# Side-chain recognition between a minibinder and a bacterial tRNA-specific adenosine deaminase

The target is a bacterial tRNA-specific adenosine deaminase, an enzyme that converts adenosine to inosine in transfer RNA.

Target sequence: MVLFSASDRQYMQKALTLAKRAGKLGEVPVGALLVDETGKLMGSGYNRSIAASDPTAHAEMNAMRQAAAATGNYRLTGSTLYVTLEPCPMCAGALVWARIKRVVFGAYDPKAGALGSTMDLSVLTSLNHHPEVQGGLMADECAQLLKEFFAKRRKSK

The starting design is a 66-residue minibinder: DDDGDDGTPEERRELIREIAVLFPAALRHSTDEAERARIRELTGAAQYEDGSLRRAVAYLRRVLAQ

Backbone model:
């Protein structure tokens, strides 16, 4: 059974390109892309927490903020979020409030992932929205990028 | 002697692909919180720190074989 479409892979590749851009700027290399039900780009983002002096400036948050501003609506119903790393609790909560229909993520985050690894906000029954969640798309490329980034920082000390 | 050398870049990518399949399966399989904590610890160390990808894969496979 095929879990991911060719379009899913194309969108994740674009998110990965954004992640590499974040890494070049010294940010944790995470990228995100948000598309509507027709596959039209609604927003994109990459991690900028350091550059923006903003602890919430994660790739997912930037992509959702861009999409919400462009549509004039914080509800992003019917949309799919592609992100290179499993969302943390902050971003997982935000995408629930944004009514994201489907989340596709690359690498699992065993330390902070909130869509399966440490907890799963998508199945928290007290919330009124439950996105579809699929992880592991291009996980090797997404995880390798993060491993290389952290290894470089350890060696520079 | 457990070194951090997981082979060539291509071999490392293959190990990471294996982890992407094995890690979530091992978490679903495990009914022991201490075991789940170790699954997270070994995988996180392998993916983001100095931990061995080969060691993580071997451990995850052992969990699933139970």
């Amino acid at each position: 059974m095929v879990l991911f479409s060719a379009s899913d892979r194309q969108y994740m590749q674009k998110a990965l390109t954004l992640a590499k851009r974040a890494g070049k700027l010294g940010e944790v290399p995470v990228g995100a892309l948000l598309v509507d039900e027709t596959g039209k780009l609604m927003g994109s983002g990459y991690n900028r927490s350091i550059a923006a002096s903003d602890p919430t400036a994660h790739a997912e948050m930037n992509a959702m903020r861009q999409a919400a501003a462009a549509t004039g609506n914080y509800r992003l119903t019917g949309s799919t979020l592609y992100v290179t790393l499993e969302p943390c609790p902050m971003c997982a909560g935000a995408l629930v409030w944004a009514r994201i229909k489907r989340v596709v993520f690359g690498a699992y985050d065993p330390k902070a992932g909130a869509l399966g690894s440490t907890m799963d906000l998508s199945v928290l029954t007290s919330l009124n929205h439950h996105p579809e969640v699929q992880g592991g798309l291009m996980a090797d490329e997404c995880a390798q990028l993060l491993k290389e980034f952290f290894a470089k920082r350890r060696k520079s000390k | 002697d457990d070194d951090g050398d997981d082979g060539t870049p291509e071999e490392r990518r293959e190990l990471i692909r294996e982890i992407a399949v094995l890690f979530p399966a091992a978490l679903r399989h495990s009914t022991d919180e201490a075991e789940r904590a170790r699954i997270r610890e070994l995988t996180g160390a392998a993916q983001y720190e100095d931990g061995s990808l080969r060691r993580a894969v071997a451990y995850l496979r052992r969990v699933l074989a139970q």

The site comprises two target loops, Y108 to K111 and G116 to T118, and a helical stretch from A139 to R154. The binder meets it with its first and second helices. All structures and binding effects described here are computed by a model, not measured in the laboratory. Each mutant is built from and compared with the incumbent, the leading design at that point.

Mutant 1. The binder changes T to S at position 8, a loop residue with no stable target contact, and R to S at position 13, which lies against target D140 from the first helix. Predicted affinity is much higher, and both edits are carried forward. S13 still meets D140 and S8 stays free, while binder Y48 loses target P110 and binder E49 loses a backbone hydrogen bond to target K147. These contacts do not explain the gain.

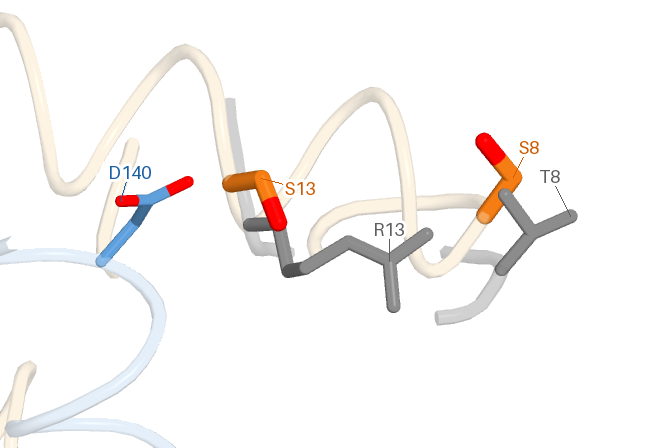
R to S at position 13 and T to S at position 8, with target D140; in close-ups, old side chains are gray, new ones orange and target residues blue. Dashes in these pictures mark polar contacts in a single prediction; a bond that most other predictions lack is treated as absent in the text.

Mutant 2. The edits are F to Y at position 23 and R to F at position 40. F23, in the first helix, rests on target Y108, P110 and S117; R40, in the second, lies along P110 and T118 and hydrogen-bonds to the S117 backbone. Predicted affinity falls steeply, and the model cannot place the binder reliably. A rigid ring may be a poor substitute for arginine's flexible, polar reach.

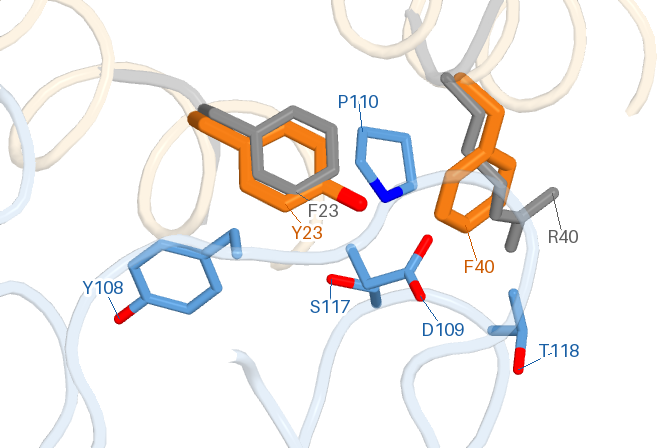
R to F at position 40 and F to Y at position 23, overlaid on the incumbent's pose near target Y108, P110, S117 and T118.

Mutant 3. S to K at position 13, beside target D140, accompanies D to Q at position 50, a loop residue salt-bridged to target R154. The result is far lower predicted affinity, with no dependable binding mode. Glutamine cannot keep that charge pair, and any attraction between lysine and D140 apparently fails to compensate.

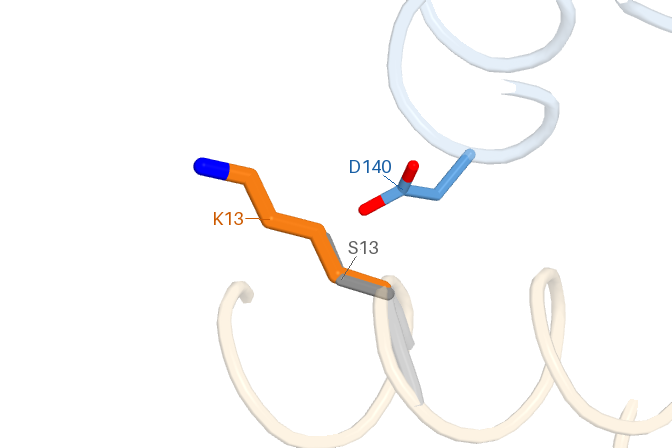
S to K at position 13, overlaid on the incumbent's pose beside target D140.

Mutant 4. R to L at position 40 replaces the contact with target P110, S117 and T118, and E to Y at position 49 replaces a loop residue salt-bridged to target K111. Predicted affinity is much lower and the placement uncertain. Both edits remove charged groups that had polar partners, so either could be responsible.

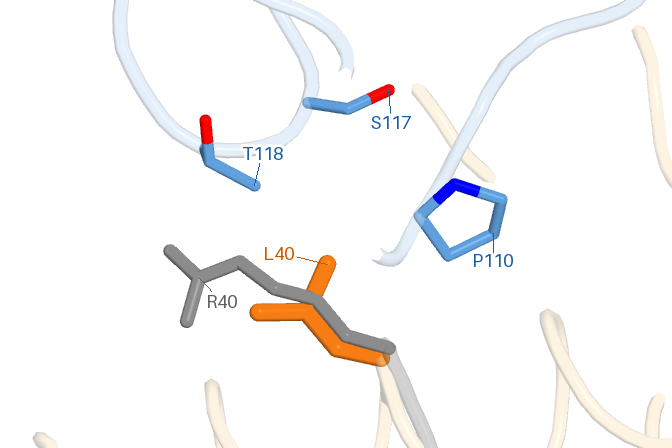
R to L at position 40, overlaid on the incumbent's pose near target P110, S117 and T118.

Mutant 5. This mutant makes I to V at position 16, which leans on target D140, and A to V at position 46, whose backbone hydrogen-bonds to target K147. No trustworthy complex emerges, and predicted affinity drops sharply. Valine branches close to the backbone and suits helices less well than alanine, which may matter in the second helix.

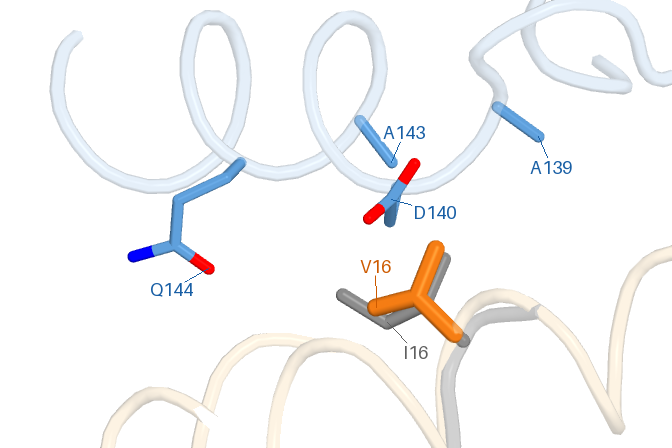
I to V at position 16, overlaid on the incumbent's pose near target A139, D140, A143 and Q144.

Mutant 6. S to L at position 13, next to target D140, is paired with L to Y at position 27, a first-helix residue resting on target S117. Predicted affinity is far lower, without a settled arrangement. Leucine offers an acid no polar partner, and tyrosine may be too large for the space beside the loop.

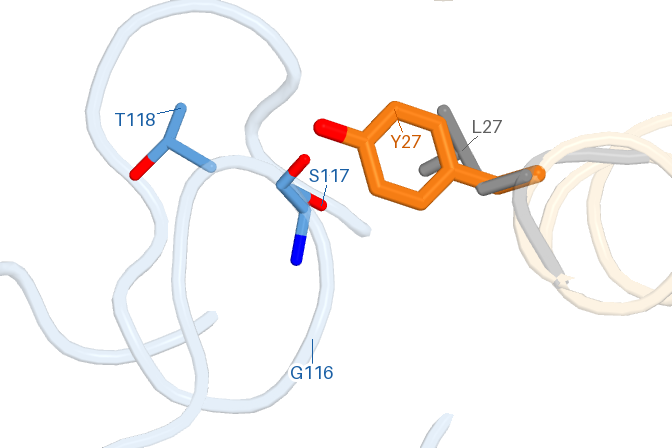
L to Y at position 27, overlaid on the incumbent's pose near target G116, S117 and T118.

Mutant 7. F to Y at position 23, the ring on target Y108, P110 and S117, now comes with G to W at position 44, a second-helix residue that only grazes P110. Predicted affinity is higher, and this becomes the incumbent. Y23 keeps the ring contacts and hydrogen-bonds to S117, while W44 covers target P110, K111 and F150. Binder Y48 also reaches F150, and S13 hydrogen-bonds to D140. The added nonpolar burial plausibly outweighs the loss of polar links from binder R40, A46 and E49, though neither edit is isolated. Since Y23 is tolerated here, suspicion in mutant 2 shifts to F40.

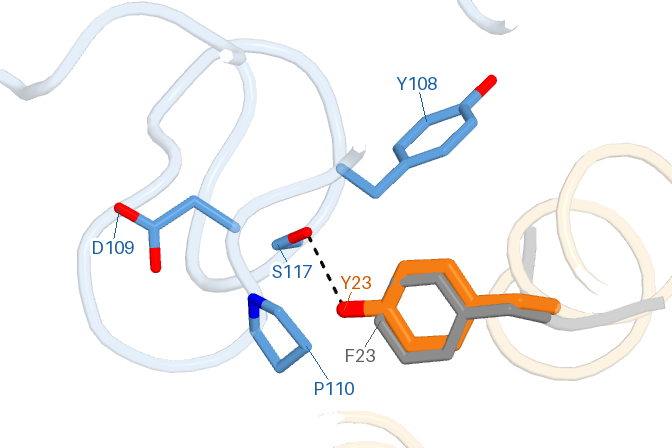
F to Y at position 23, with target Y108, D109, P110 and S117.

Mutant 8. In the first helix, I to A at position 16 shortens a side chain touching target D140, and A to Y at position 20 enlarges one that skims Y108, G136 and A139. Predicted affinity is much lower. Y20 meets Y108 and A16 still touches D140, but binder S13 and R17 no longer lie against that acid, and R17 loses its salt bridge. The new ring may wedge the helix away.

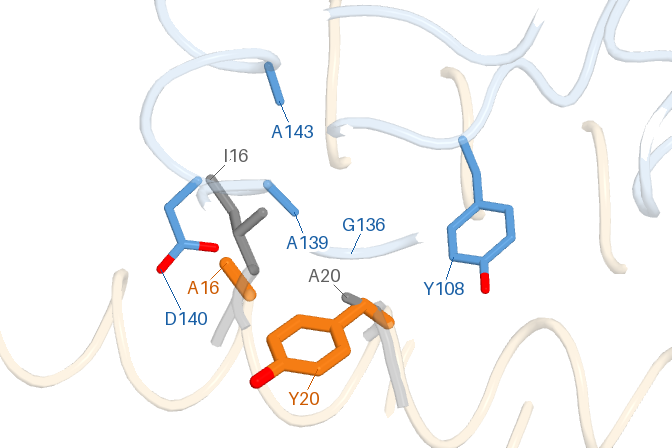
A to Y at position 20 and I to A at position 16, with target Y108, G136, A139, D140 and A143.

Mutant 9. R to Y at position 40, along target P110 and T118, is combined with E to R at position 49, now only marginally near K111, K147 and R154. A large fall in predicted affinity follows, and the binder's position is unresolved. R49 would bring positive charge toward basic target residues, and the loss of R40 may add to the cost.

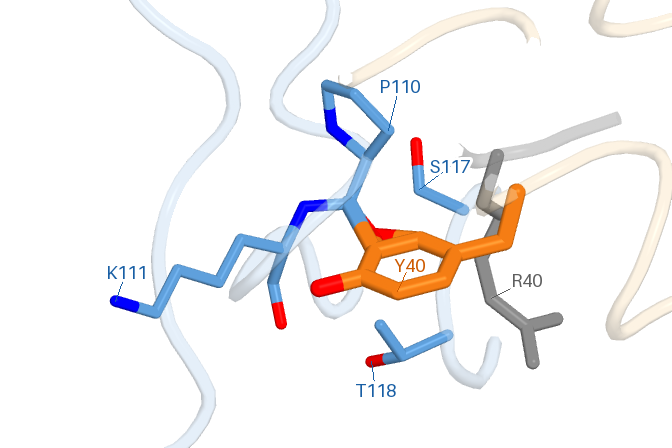
R to Y at position 40, overlaid on the incumbent's pose near target P110, K111, S117 and T118.

Mutant 10. The edits are S to A at position 13 and I to V at position 16; both old residues touch target D140, the serine with a hydrogen bond. Predicted affinity is essentially unchanged, and the incumbent stays. Both smaller residues still meet D140, so the hydrogen bond appears dispensable. Tolerance of V16 points toward V46 as the trouble in mutant 5, although the background differs.

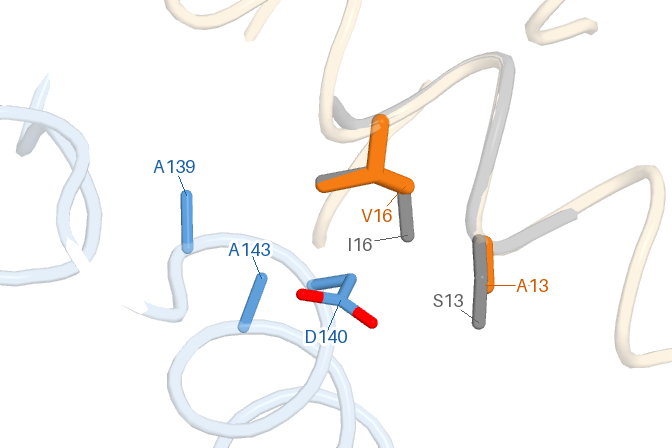
I to V at position 16 and S to A at position 13, with target A139, D140 and A143.

Mutant 11. P to E at position 9 alters a first-helix residue with no lasting target contact, and Q to L at position 47 alters a second-helix residue at the fringe of target Y108, A143 and K147. Predicted affinity rises, and both edits are kept. E9 remains free and L47 peripheral, while binder I16 gains target A139. Leucine may suit the largely nonpolar surroundings, but the direct contacts explain little.

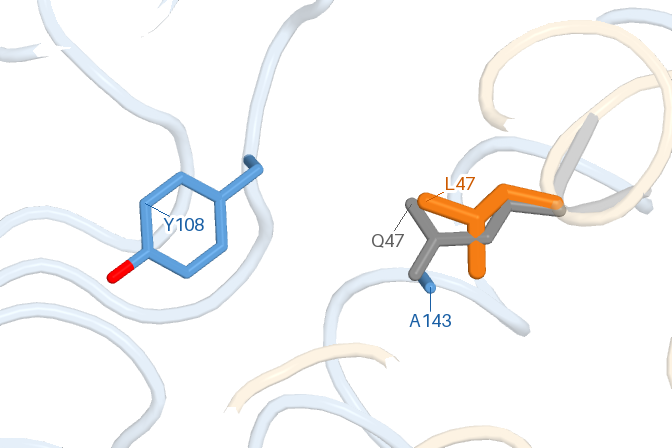
Q to L at position 47, with target Y108 and A143.

Mutant 12. L to K at position 27, against target S117, joins L to F at position 47, lightly brushing Y108, A143 and K147. Predicted affinity is far lower, and the model finds no convincing fit. Lysine may be costly to shield from water at the loop, or phenylalanine may crowd the target helix.

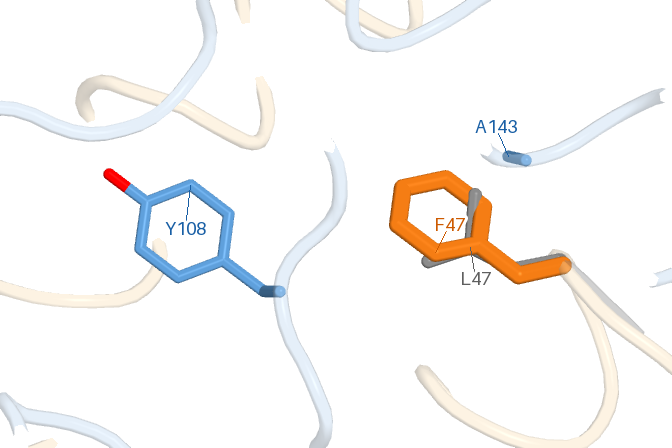
L to F at position 47, with target Y108 and A143.

Mutant 13. Y to W at position 23 replaces the ring that contacts target Y108 and P110 and hydrogen-bonds to S117; L to N at position 47 changes the fringe residue near A143. Predicted affinity drops heavily, leaving the geometry in doubt. Tryptophan is wider and lacks the hydroxyl, while asparagine is a poor helix former.

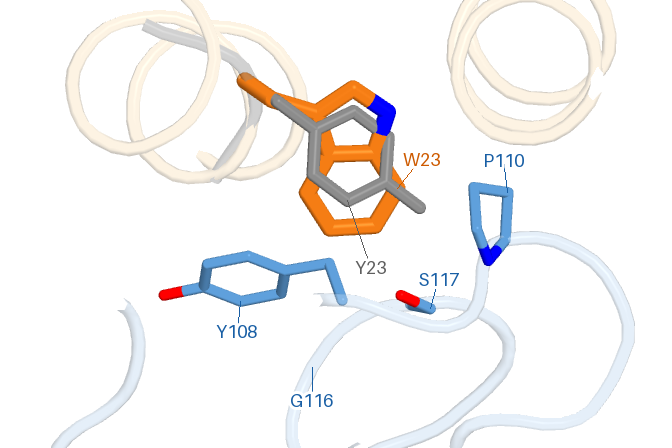
Y to W at position 23, overlaid on the incumbent's pose near target Y108, P110, G116 and S117.

Mutant 14. Y to E at position 23 and T to K at position 43, in the second helix, both replace residues lying on target P110. Much lower predicted affinity results, with no reliable docking. Proline presents a nonpolar ring, and flanking it with charges probably sacrifices close packing while making water harder to remove.

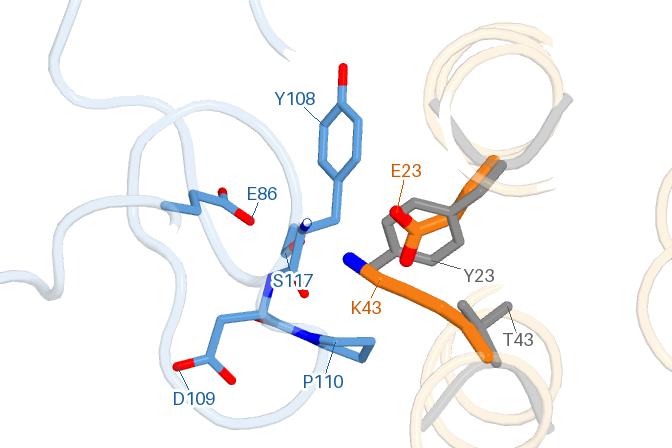
Y to E at position 23 and T to K at position 43, overlaid on the incumbent's pose near target Y108, D109, P110 and S117.

Mutant 15. L to E at position 27, on target S117, comes with D to R at position 50, which by now has no persistent target partner. Predicted affinity is lower. E27 makes only glancing contact with G116 and S117, and R50 sits close to target R154. Weaker packing and like-charge repulsion are both plausible causes.

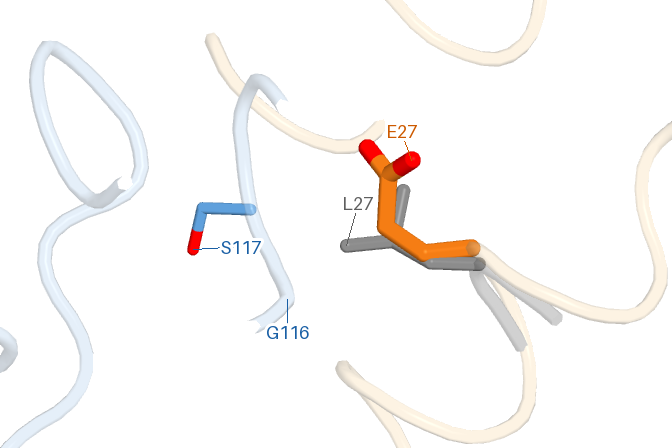
L to E at position 27, with target G116 and S117.

Mutant 16. The second helix receives W to D at position 44 and Y to V at position 48. W44 covers target P110, K111 and F150; Y48 lies against A143, L146 and F150 and hydrogen-bonds to the Y108 backbone. Predicted affinity plunges, and no credible complex forms. Removing both rings probably leaves the nonpolar patch around F150 uncovered.

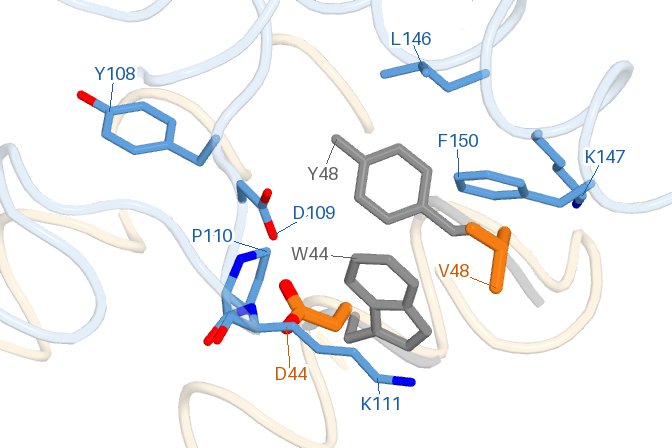
Y to V at position 48 and W to D at position 44, overlaid on the incumbent's pose near target Y108, P110, K111, L146 and F150.

Mutant 17. R to M at position 40, along target P110 and T118, is paired with Y to E at position 48, which spans the Y108 backbone and the target helix. Again the placement is unreliable and predicted affinity far lower. A carboxylate suits L146 and F150 poorly and cannot donate tyrosine's hydrogen bond; methionine's share of the loss is unknown.

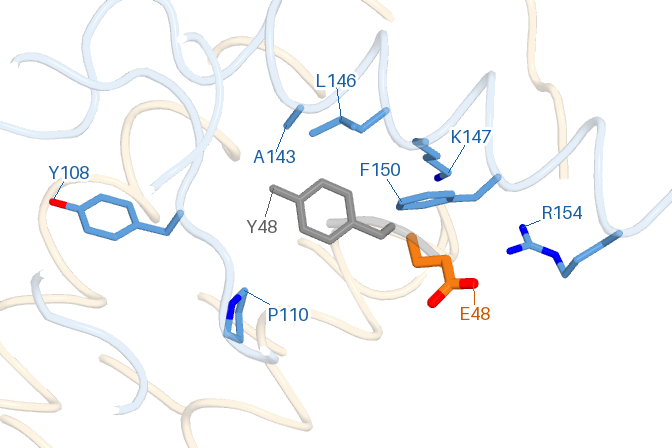
Y to E at position 48, overlaid on the incumbent's pose near target Y108, A143, L146 and F150.

Mutant 18. I to M at position 16, on target A139 and D140, accompanies Y to V at position 48, the link between Y108 and the target helix. Predicted affinity is much lower. M16 retains only D140 and V48 only F150. Binder R12 gains a salt bridge to D140, but R17 loses its own, S13 leaves D140, and W44 leaves F150. Valine is probably too short to bridge loop and helix, though M16 may contribute to the rearrangement.

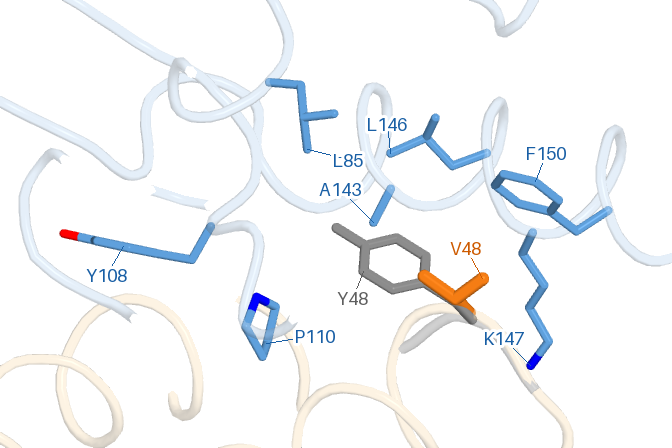
Y to V at position 48, with target Y108, P110, A143, L146 and F150.

The best design overall is mutant 11, with a confidently modelled interface and much higher predicted affinity than the start. It carries S8, E9, S13, Y23, W44 and L47.

Final sequence: DDDGDDGSEEERSELIREIAVLYPAALRHSTDEAERARIRELTWAALYEDGSLRRAVAYLRRVLAQ

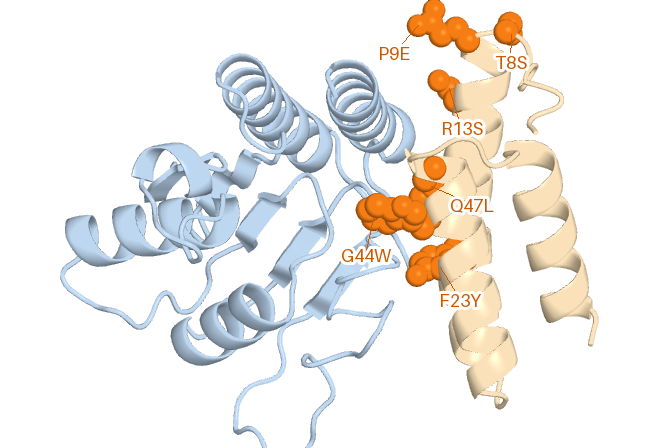
The final complex, with the target pale blue, the binder pale orange and side chains that differ from the start as orange spheres.

Because every mutant pairs edits, preferences at single positions remain inferences. The predictions favor aromatic cover over target Y108, P110 and F150: binder Y23 with its hydroxyl at S117, W44 across P110 and F150, and Y48 joining the Y108 backbone to the target helix. Around this core they favor leucine at binder positions 27 and 47 and retention of P24, T43 and R40; every mutant that replaces R40 fares far worse. At target D140, they favor a small residue at binder position 13, isoleucine or valine at 16, and the R17 salt bridge. They disfavor new charges on the nonpolar core or at position 27, added bulk at 20, 27 or 47, a shortened side chain at 48, and positive residues at 49 or 50 facing the target's lysines and R154.